The target was a PQQ-binding-like beta-propeller repeat protein from Hyphomicrobium.

Target sequence: MCSYSSRRRTTSLPERHSSSERSGAVVAVGHAGSVLLLEVASGRILWERALTDLPAGSPCEGQPVAVRLVADTVVAACMGHVFALTLEDGSLIWQINRRGRGAGETTLATERD

Starting minibinder sequence: QRRLLEFTVADGKLRVRLGMLASKSPSERRRTYRAIRRAARHIIRILGLPPSNEADVDAQLRADEAAQ

Predicted complex (target, then binder):
Amino acid sequence: MCSYSSRRRTTSLPERHSSSERSGAVVAVGHAGSVLLLEVASGRILWERALTDLPAGSPCEGQPVAVRLVADTVVAACMGHVFALTLEDGSLIWQINRRGRGAGETTLATERD
Amino acid sequence: QRRLLEFTVADGKLRVRLGMLASKSPSERRRTYRAIRRAARHIIRILGLPPSNEADVDAQLRADEAAQ
């Protein structure tokens, strides 16, 4: 690990600029009962929230998760349940518990149109 | 400001929601398409999805762009 092992360069020019990515883009991904938030430029996982760890979330294991972004909230729907998570760290804000149906895929609707 | 992209994975297929693009300027749409392609590559790698997903996402974006 010769040439690149010392690439652990912490930015010494830190705080004049807010964040390290110019795009500023993040992506929310629903997969296998979890919601992941990734930084687009690097692919770094900012946080991951397993819906199975939340109340009534166990049926979501391995299931598709539909995600929508509303302001600073990630709204996740899976197996008929809806979970509102903070964008900052994926903490649960509220949830609505309903039995899922059939294919294990839940569709979200928002008033943003 | 931070741009938020929405993806879902079902049966190994990566799907992206494009509804947010309808209200964006042409330059913002182009930046968003680039971000979606980059995000899709990361997601495919991180989750181990079939590589055909990259072409499928690209085809969806090309169709959306043509509809402008």

All structures and outcomes were computed rather than measured, with each edit judged by comparing how the predicted interfaces scored.

## Round 1: A35E

Binder A35, in helix 2, only grazed target V40. With glutamate there, the design came out far ahead in the prediction and became the baseline. E35 made light contact with target A25 and V40, too little to explain so large a gain. A charged side chain may simply have suited this edge of the interface.

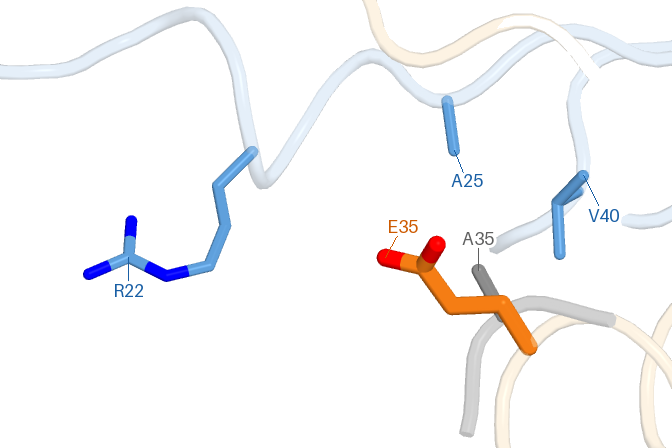
Binder edit A35E near target R22, A25 and V40, with the old side chain in gray, the new one in orange and target residues in blue. In every panel, a dashed line is a polar contact in that particular model; a bond that most other predictions lack is treated as absent in the text.

## Round 2: Q1R

At the binder's N-terminus, Q1 brushed target E21. Arginine left the score essentially unchanged and was not kept. R1 found no lasting partner on the target, suggesting that the chain end was too mobile to exploit the nearby negative charge.

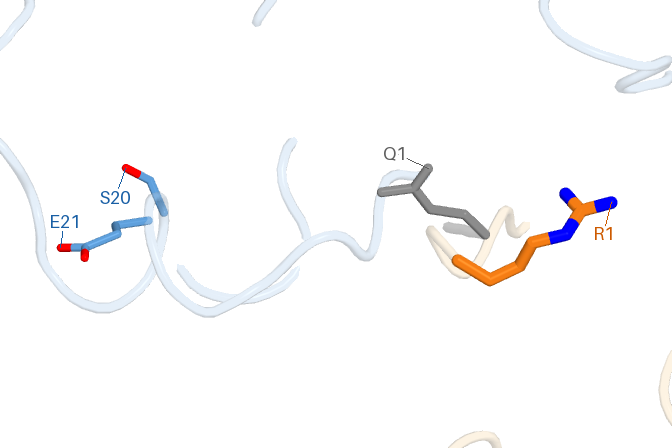
Binder edit Q1R, with target S20 and E21.

## Round 3: E35W

Tryptophan replaced the binder's helix 2 glutamate, which lay at the fringe of target A25 and V40. The variant was far inferior by the score, so E35 stayed. W35 retained only a glancing contact with target V40. The large ring apparently found nowhere to bury itself and, like alanine, lacked glutamate's charge, although the contacts did not account for the size of the loss.

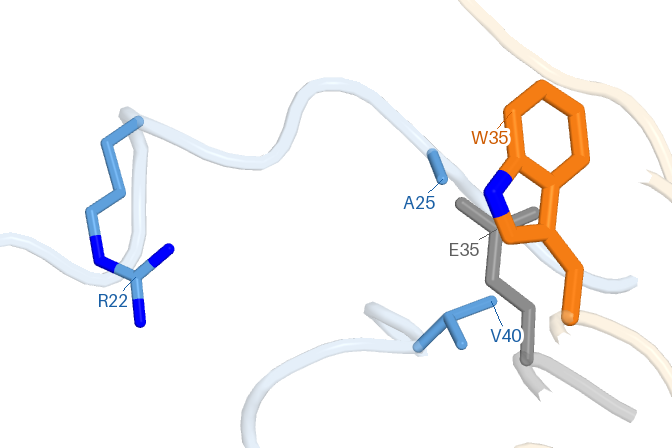
Binder edit E35W beside target R22, A25 and V40.

## Round 4: H42F

In helix 2, binder H42 hydrogen-bonded to the backbone of target V40 and G43 and rested against target S42 and G43. Phenylalanine was predicted to weaken binding greatly and was rejected. The variant could not be placed reliably on the target. Phenylalanine is aromatic but lacks histidine's ring nitrogens, so the loss of hydrogen bonding to this target loop was a likely cause.

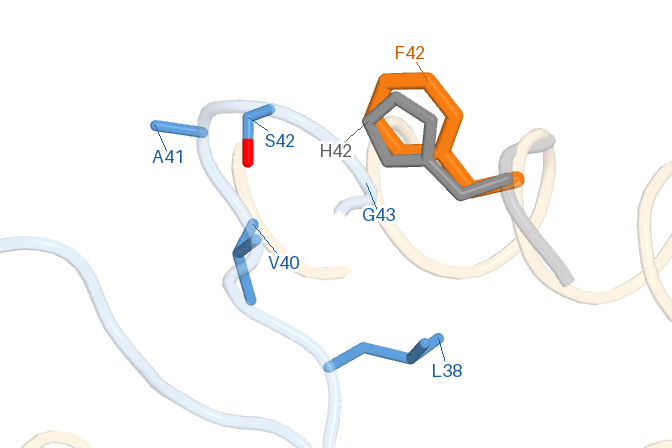
Binder edit H42F, with target L38 and V40 through G43.

## Round 5: R17L

Binder loop residue R17 lay against target R68, bringing two positive charges together. The leucine variant fell far behind the baseline in the prediction and was dropped. Its position on the target was too uncertain for contacts to be read. Removing the repulsion was evidently not enough, and a purely hydrophobic side chain may have been poorly suited to a loop facing a charged residue.

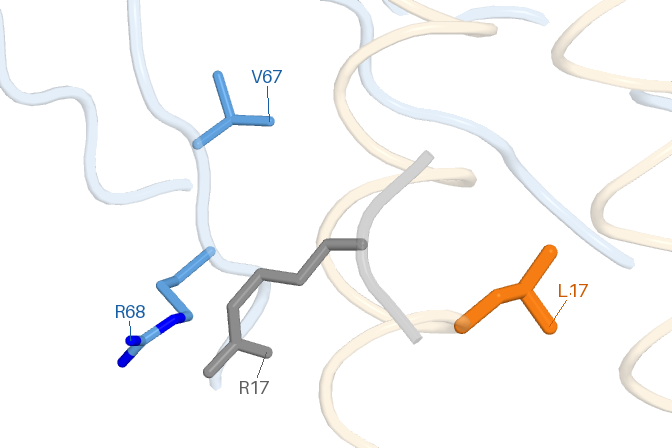
Binder edit R17L near target V67 and R68, with the variant laid onto the earlier design's pose.

## Round 6: R2M/R38E

R2, in the binder's N-terminal loop, contacted target V26, while R38 in helix 2 leaned on target V40 and A41. Together the edits were expected to hurt, and neither was retained. M2 still met target V26, but E38 reached only V40. Binder H42 also lost its contact with target S42 and its hydrogen bond to G43. A looser hold on that target loop may have contributed, though neither edit was tested alone.

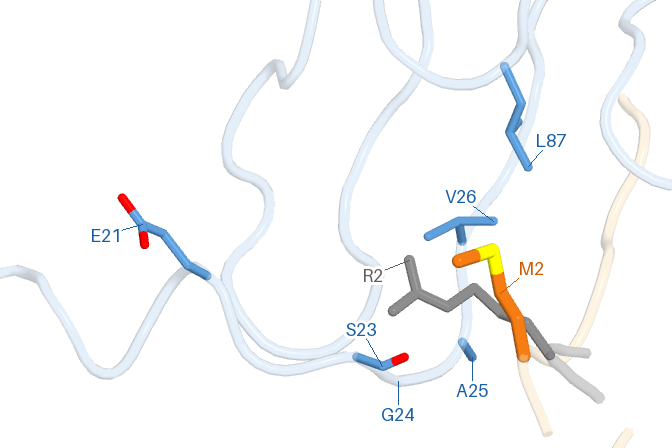
Binder edit R2M, with target residues including G24, A25, V26 and L87.

## Round 7: L4Y/R17N

In the baseline, L4 of binder strand 1 sat against target L69, and binder R17 still faced the like charge of target R68. The double variant was superior by the score and became the baseline. Y4 covered both V26 and L69 of the target, N17 only skimmed target R68, and binder E6 gained a salt bridge with that arginine. Broader hydrophobic coverage and relief of charge repulsion were both plausible causes, and their shares could not be separated.

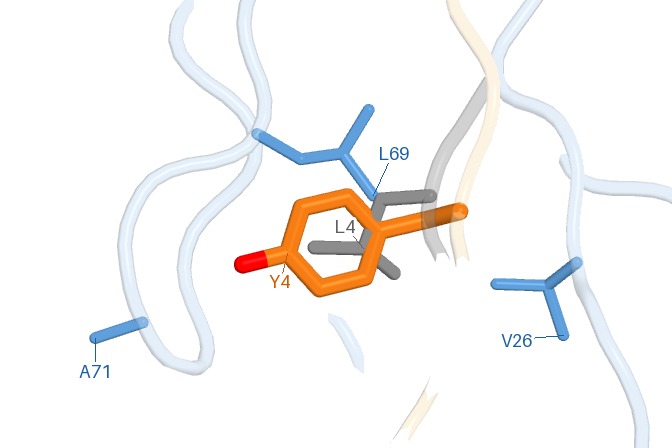
Binder edit L4Y among target V26, L69 and A71.

## Round 8: F7W/I46D

Binder F7, in strand 1, lay over target V27 and V29 and paired through its backbone with target A28 and G30. I46, in binder helix 2, contacted target L38 and I45. The prediction put this variant far behind, and both edits were discarded. No dependable bound arrangement emerged. Tryptophan may have crowded the paired strands, aspartate may have forced a charge against a hydrophobic surface, or both.

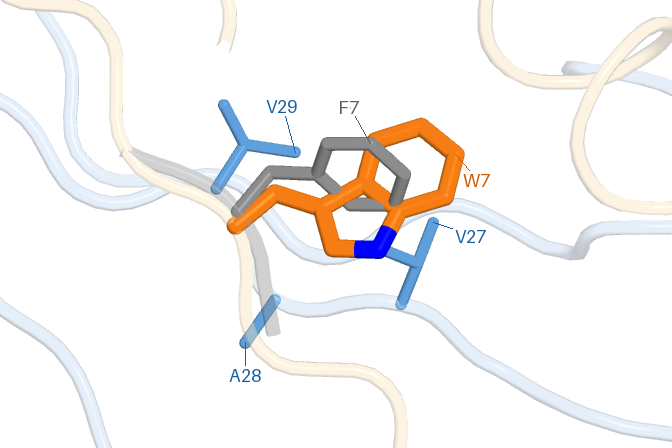
Binder edit F7W, with target V27, A28 and V29.

## Round 9: Y4P/E35A

Binder Y4 spanned target V26 and L69, and binder E35 lightly touched target A25 and V40. Changing both was predicted to weaken binding sharply, so the baseline stood. P4 kept only target L69, and A35 only a faint contact with V40. Binder R2 lost target V26, while binder R3 lost its contact with A25 and its backbone pairing with V26. Proline, which lacks a backbone NH and fits strands poorly, probably disturbed this segment. The return to A35 also undid the gain of round 1 and likely shared the blame.

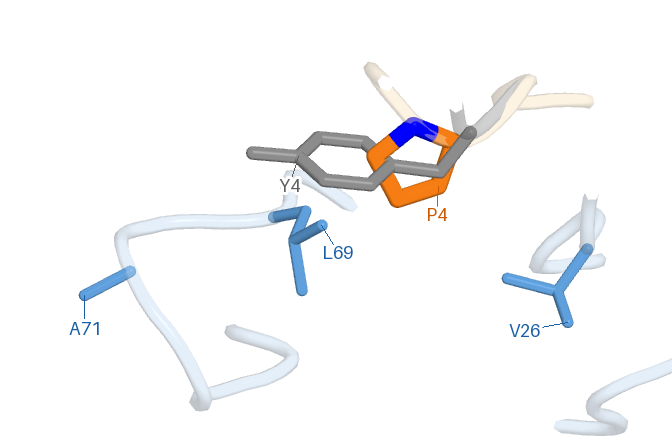
Binder edit Y4P near target V26, L69 and A71.

## Round 10: V16P

V16, in binder strand 2, had no persistent contact with the target. Proline came out ahead in the prediction and was carried forward. P16 did not engage the target either, but binder Y4 gained a hydrogen bond to the backbone of target A71. The benefit was presumably indirect, perhaps because proline restricted the binder's backbone in a way that positioned strand 1 more favorably.

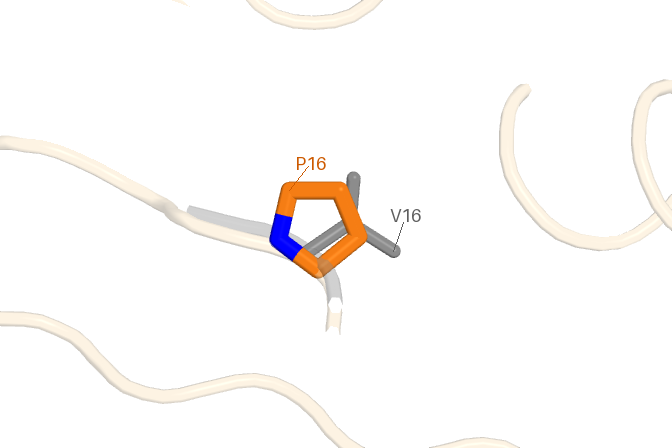
Binder edit V16P, with no target residue close enough to be drawn.

## Round 11: I43S

Binder I43, in helix 2, rested on target V29. Serine scored about level with the baseline and was not adopted. S43 made only marginal contact with target V29 and L38, and the hydrogen bond from binder Y4 to target A71 disappeared. Other hydrophobic binder residues, such as F7 and I46, may have covered this patch well enough without the isoleucine.

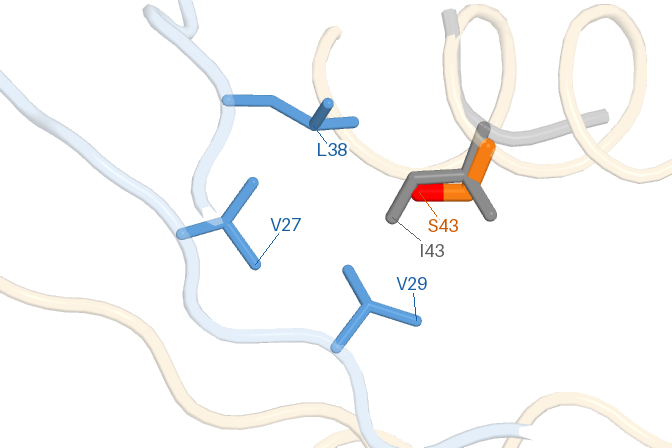
Binder edit I43S, with target V27, V29 and L38.

## Round 12: L5V

L5, in binder strand 1, formed backbone hydrogen bonds with target V26 and A28 and contacted V27. Valine made no appreciable difference to the prediction, and L5 remained. V5 preserved all of those interactions, as might be expected of a hydrophobic residue that favors strands. Among several changes elsewhere, binder Y4 moved its hydrogen bond from target A71 to L69, and binder F7 lost target V29. Backbone pairing seemed to matter more here than side-chain length.

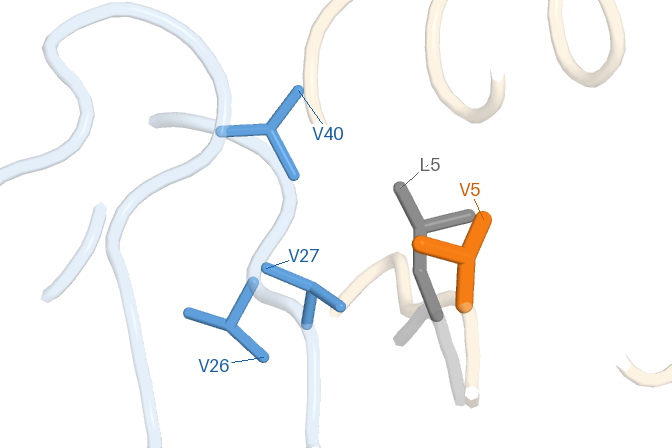
Binder edit L5V beside target V26, V27 and V40.

## Round 13: V9Q/I43Y

Binder V9, in strand 1, paired with the backbone of target G30 and touched H31, while binder I43 met target V29. By the score, the variant was far inferior, and it was set aside. The binder shifted, leaving neither new residue in stable contact and breaking the pairing of binder L5 with target A28. Since serine had been tolerated at position 43, tyrosine may have been too bulky, but glutamine at position 9 could also have unsettled the strand.

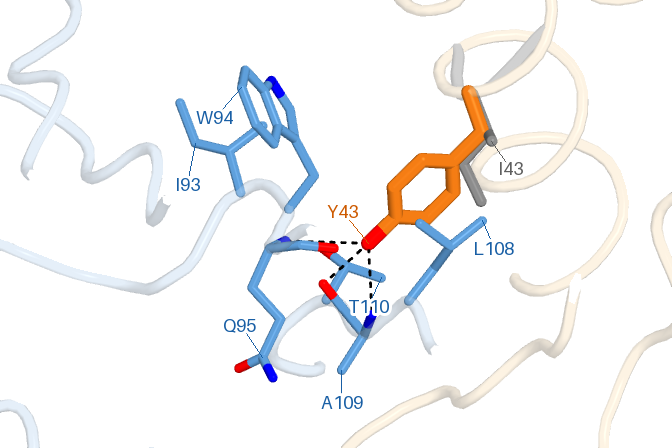
Binder edit I43Y with target I93 through Q95 and L108 through T110, with the old binder laid onto the new pose.

## Round 14: H42Y

Tyrosine replaced the helix 2 histidine that hydrogen-bonded to the backbone of target V40 and G43. This edit was expected to hurt binding and was not kept. Y42 still lay against target S42 and G43 but made neither hydrogen bond, and binder R38 and A39 lost contact with target V40. Together with round 4, this suggested that the target loop favored histidine's compact ring and the placement of its nitrogens over a larger aromatic group.

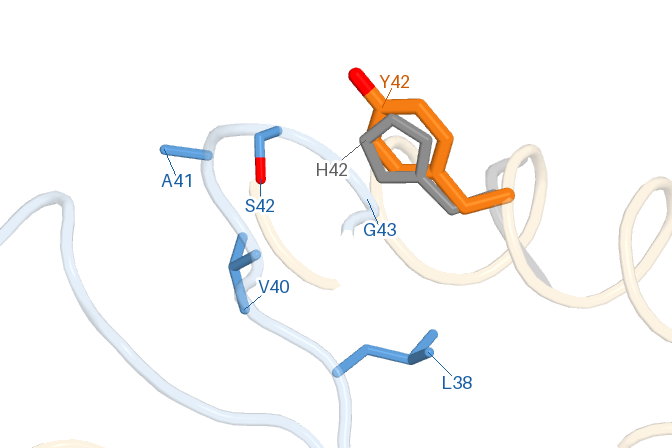
Binder edit H42Y near target L38 and V40 through G43.

## Round 15: Y4R

Binder Y4 contacted target V26, L69 and L87 and hydrogen-bonded to the backbone of A71. The arginine variant roughly tied with the baseline in the prediction, so tyrosine stayed. R4 kept the interactions with target L69 and A71, gave up V26 and L87, and formed a salt bridge with target D72. The new charge pair may have offset the reduced hydrophobic coverage.

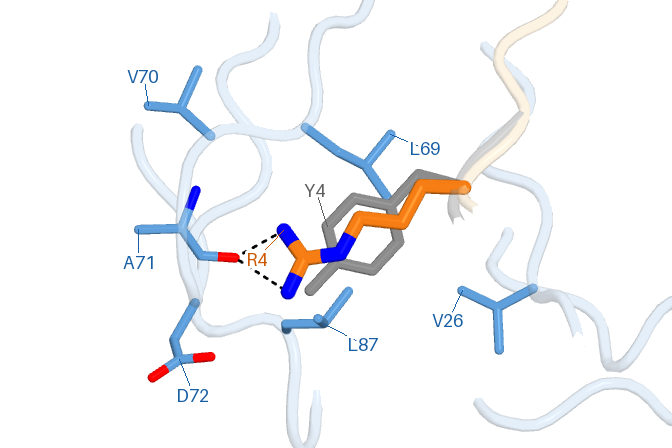
Binder edit Y4R, with target residues including V26, L69, A71, D72 and L87.

## Round 16: N17Y

Binder loop residue N17 was only just in reach of target R68. Tyrosine was predicted neither to strengthen nor to weaken binding appreciably, and the baseline was unchanged. Y17 settled against target R68, while binder E6 lost its salt bridge to that residue and gained contact with target V67. One way of engaging the arginine appeared to have been traded for another.

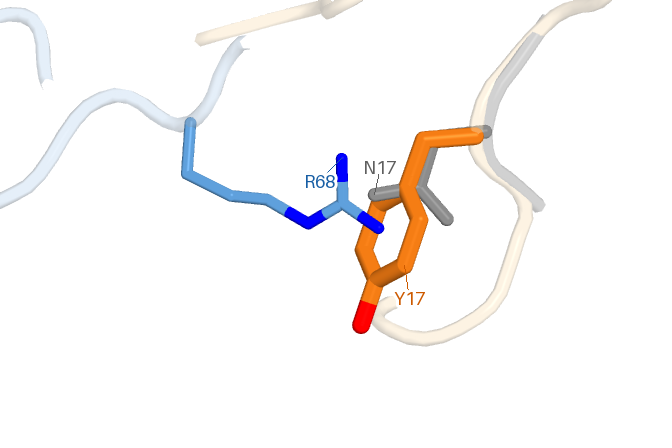
Binder edit N17Y beside target R68.

## Round 17: E6N/A39I

E6, in binder strand 1, lay along target R68 and L69, with a salt bridge to the former and a hydrogen bond to the backbone of the latter. Binder A39, in helix 2, fitted against target V27 and V40. The pair of edits came out far behind in the prediction and was rejected. N6 contacted target A28 and V67 instead, without either polar interaction. I39 kept alanine's partners, but binder R38 lost target V40 and A41. The lost polar anchor, a helix pushed outward by isoleucine, or both could have been responsible.

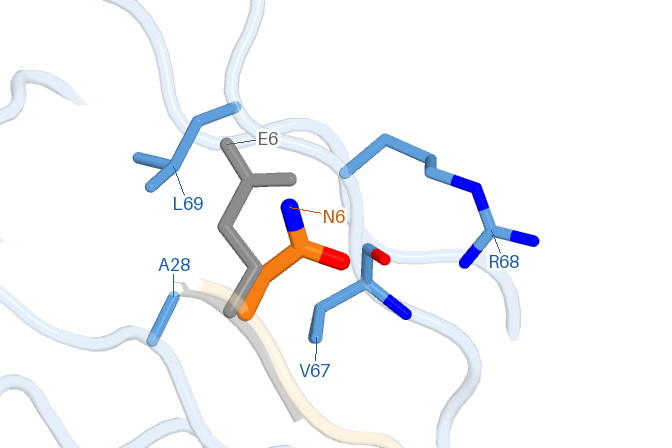
Binder edit E6N with target A28, V67, R68 and L69, with the old binder laid onto the new pose.

## Round 18: N17D/R38E

Binder N17 grazed target R68, and binder R38 contacted target V40 and A41, hydrogen-bonding to the backbone of the latter. The score hardly moved, and neither edit was adopted. D17 formed a salt bridge with target R68, whereas E38 kept only V40 and binder H42 lost target S42, as in round 6. A gain at one site may have cancelled a loss at the other, although both edits could have been nearly neutral.

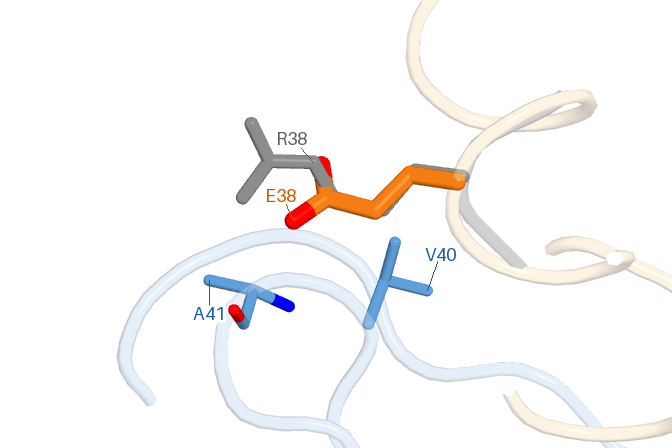
Binder edit R38E, with target V40 and A41.

## Final design and target preferences

The best design was the baseline set in round 10, carrying L4Y/V16P/R17N/A35E. It was far superior to the start by the score, and its interface was predicted with confidence.

Final sequence: QRRYLEFTVADGKLRPNLGMLASKSPSERRRTYREIRRAARHIIRILGLPPSNEADVDAQLRADEAAQ

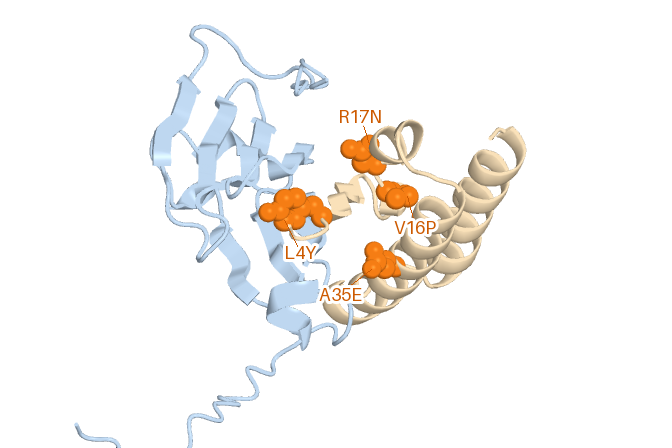
The final complex, with the target in pale blue, the binder in pale orange and side chains that differ from the start as orange spheres.

The predictions favored a binder that paired with the target strand from V26 to G30, using the backbones of binder R3, L5, F7 and V9. Hydrophobic side chains at binder positions 5, 7, 39 and 46 covered target V27, V29, L38 and V40, and smaller residues were tolerated at positions 5 and 43. Position 4 accepted tyrosine or arginine, both long enough to cover target L69 and reach the backbone of A71.

Around target R68, the favored arrangement was binder E6 together with a residue at position 17 that had a polar group but no positive charge. In helix 2, the predictions preferred H42, which hydrogen-bonded to the target loop, and E35, for reasons the contacts left unclear. Proline was favored at binder position 16, away from the interface.

The single edits to avoid were phenylalanine or tyrosine at binder position 42, tryptophan at 35 and leucine at 17. Proline in the pairing strand, added bulk at 7, 9, 39 or 43, a charge at 46 and removal of E6 were disfavored only within double variants, so their individual costs remained uncertain.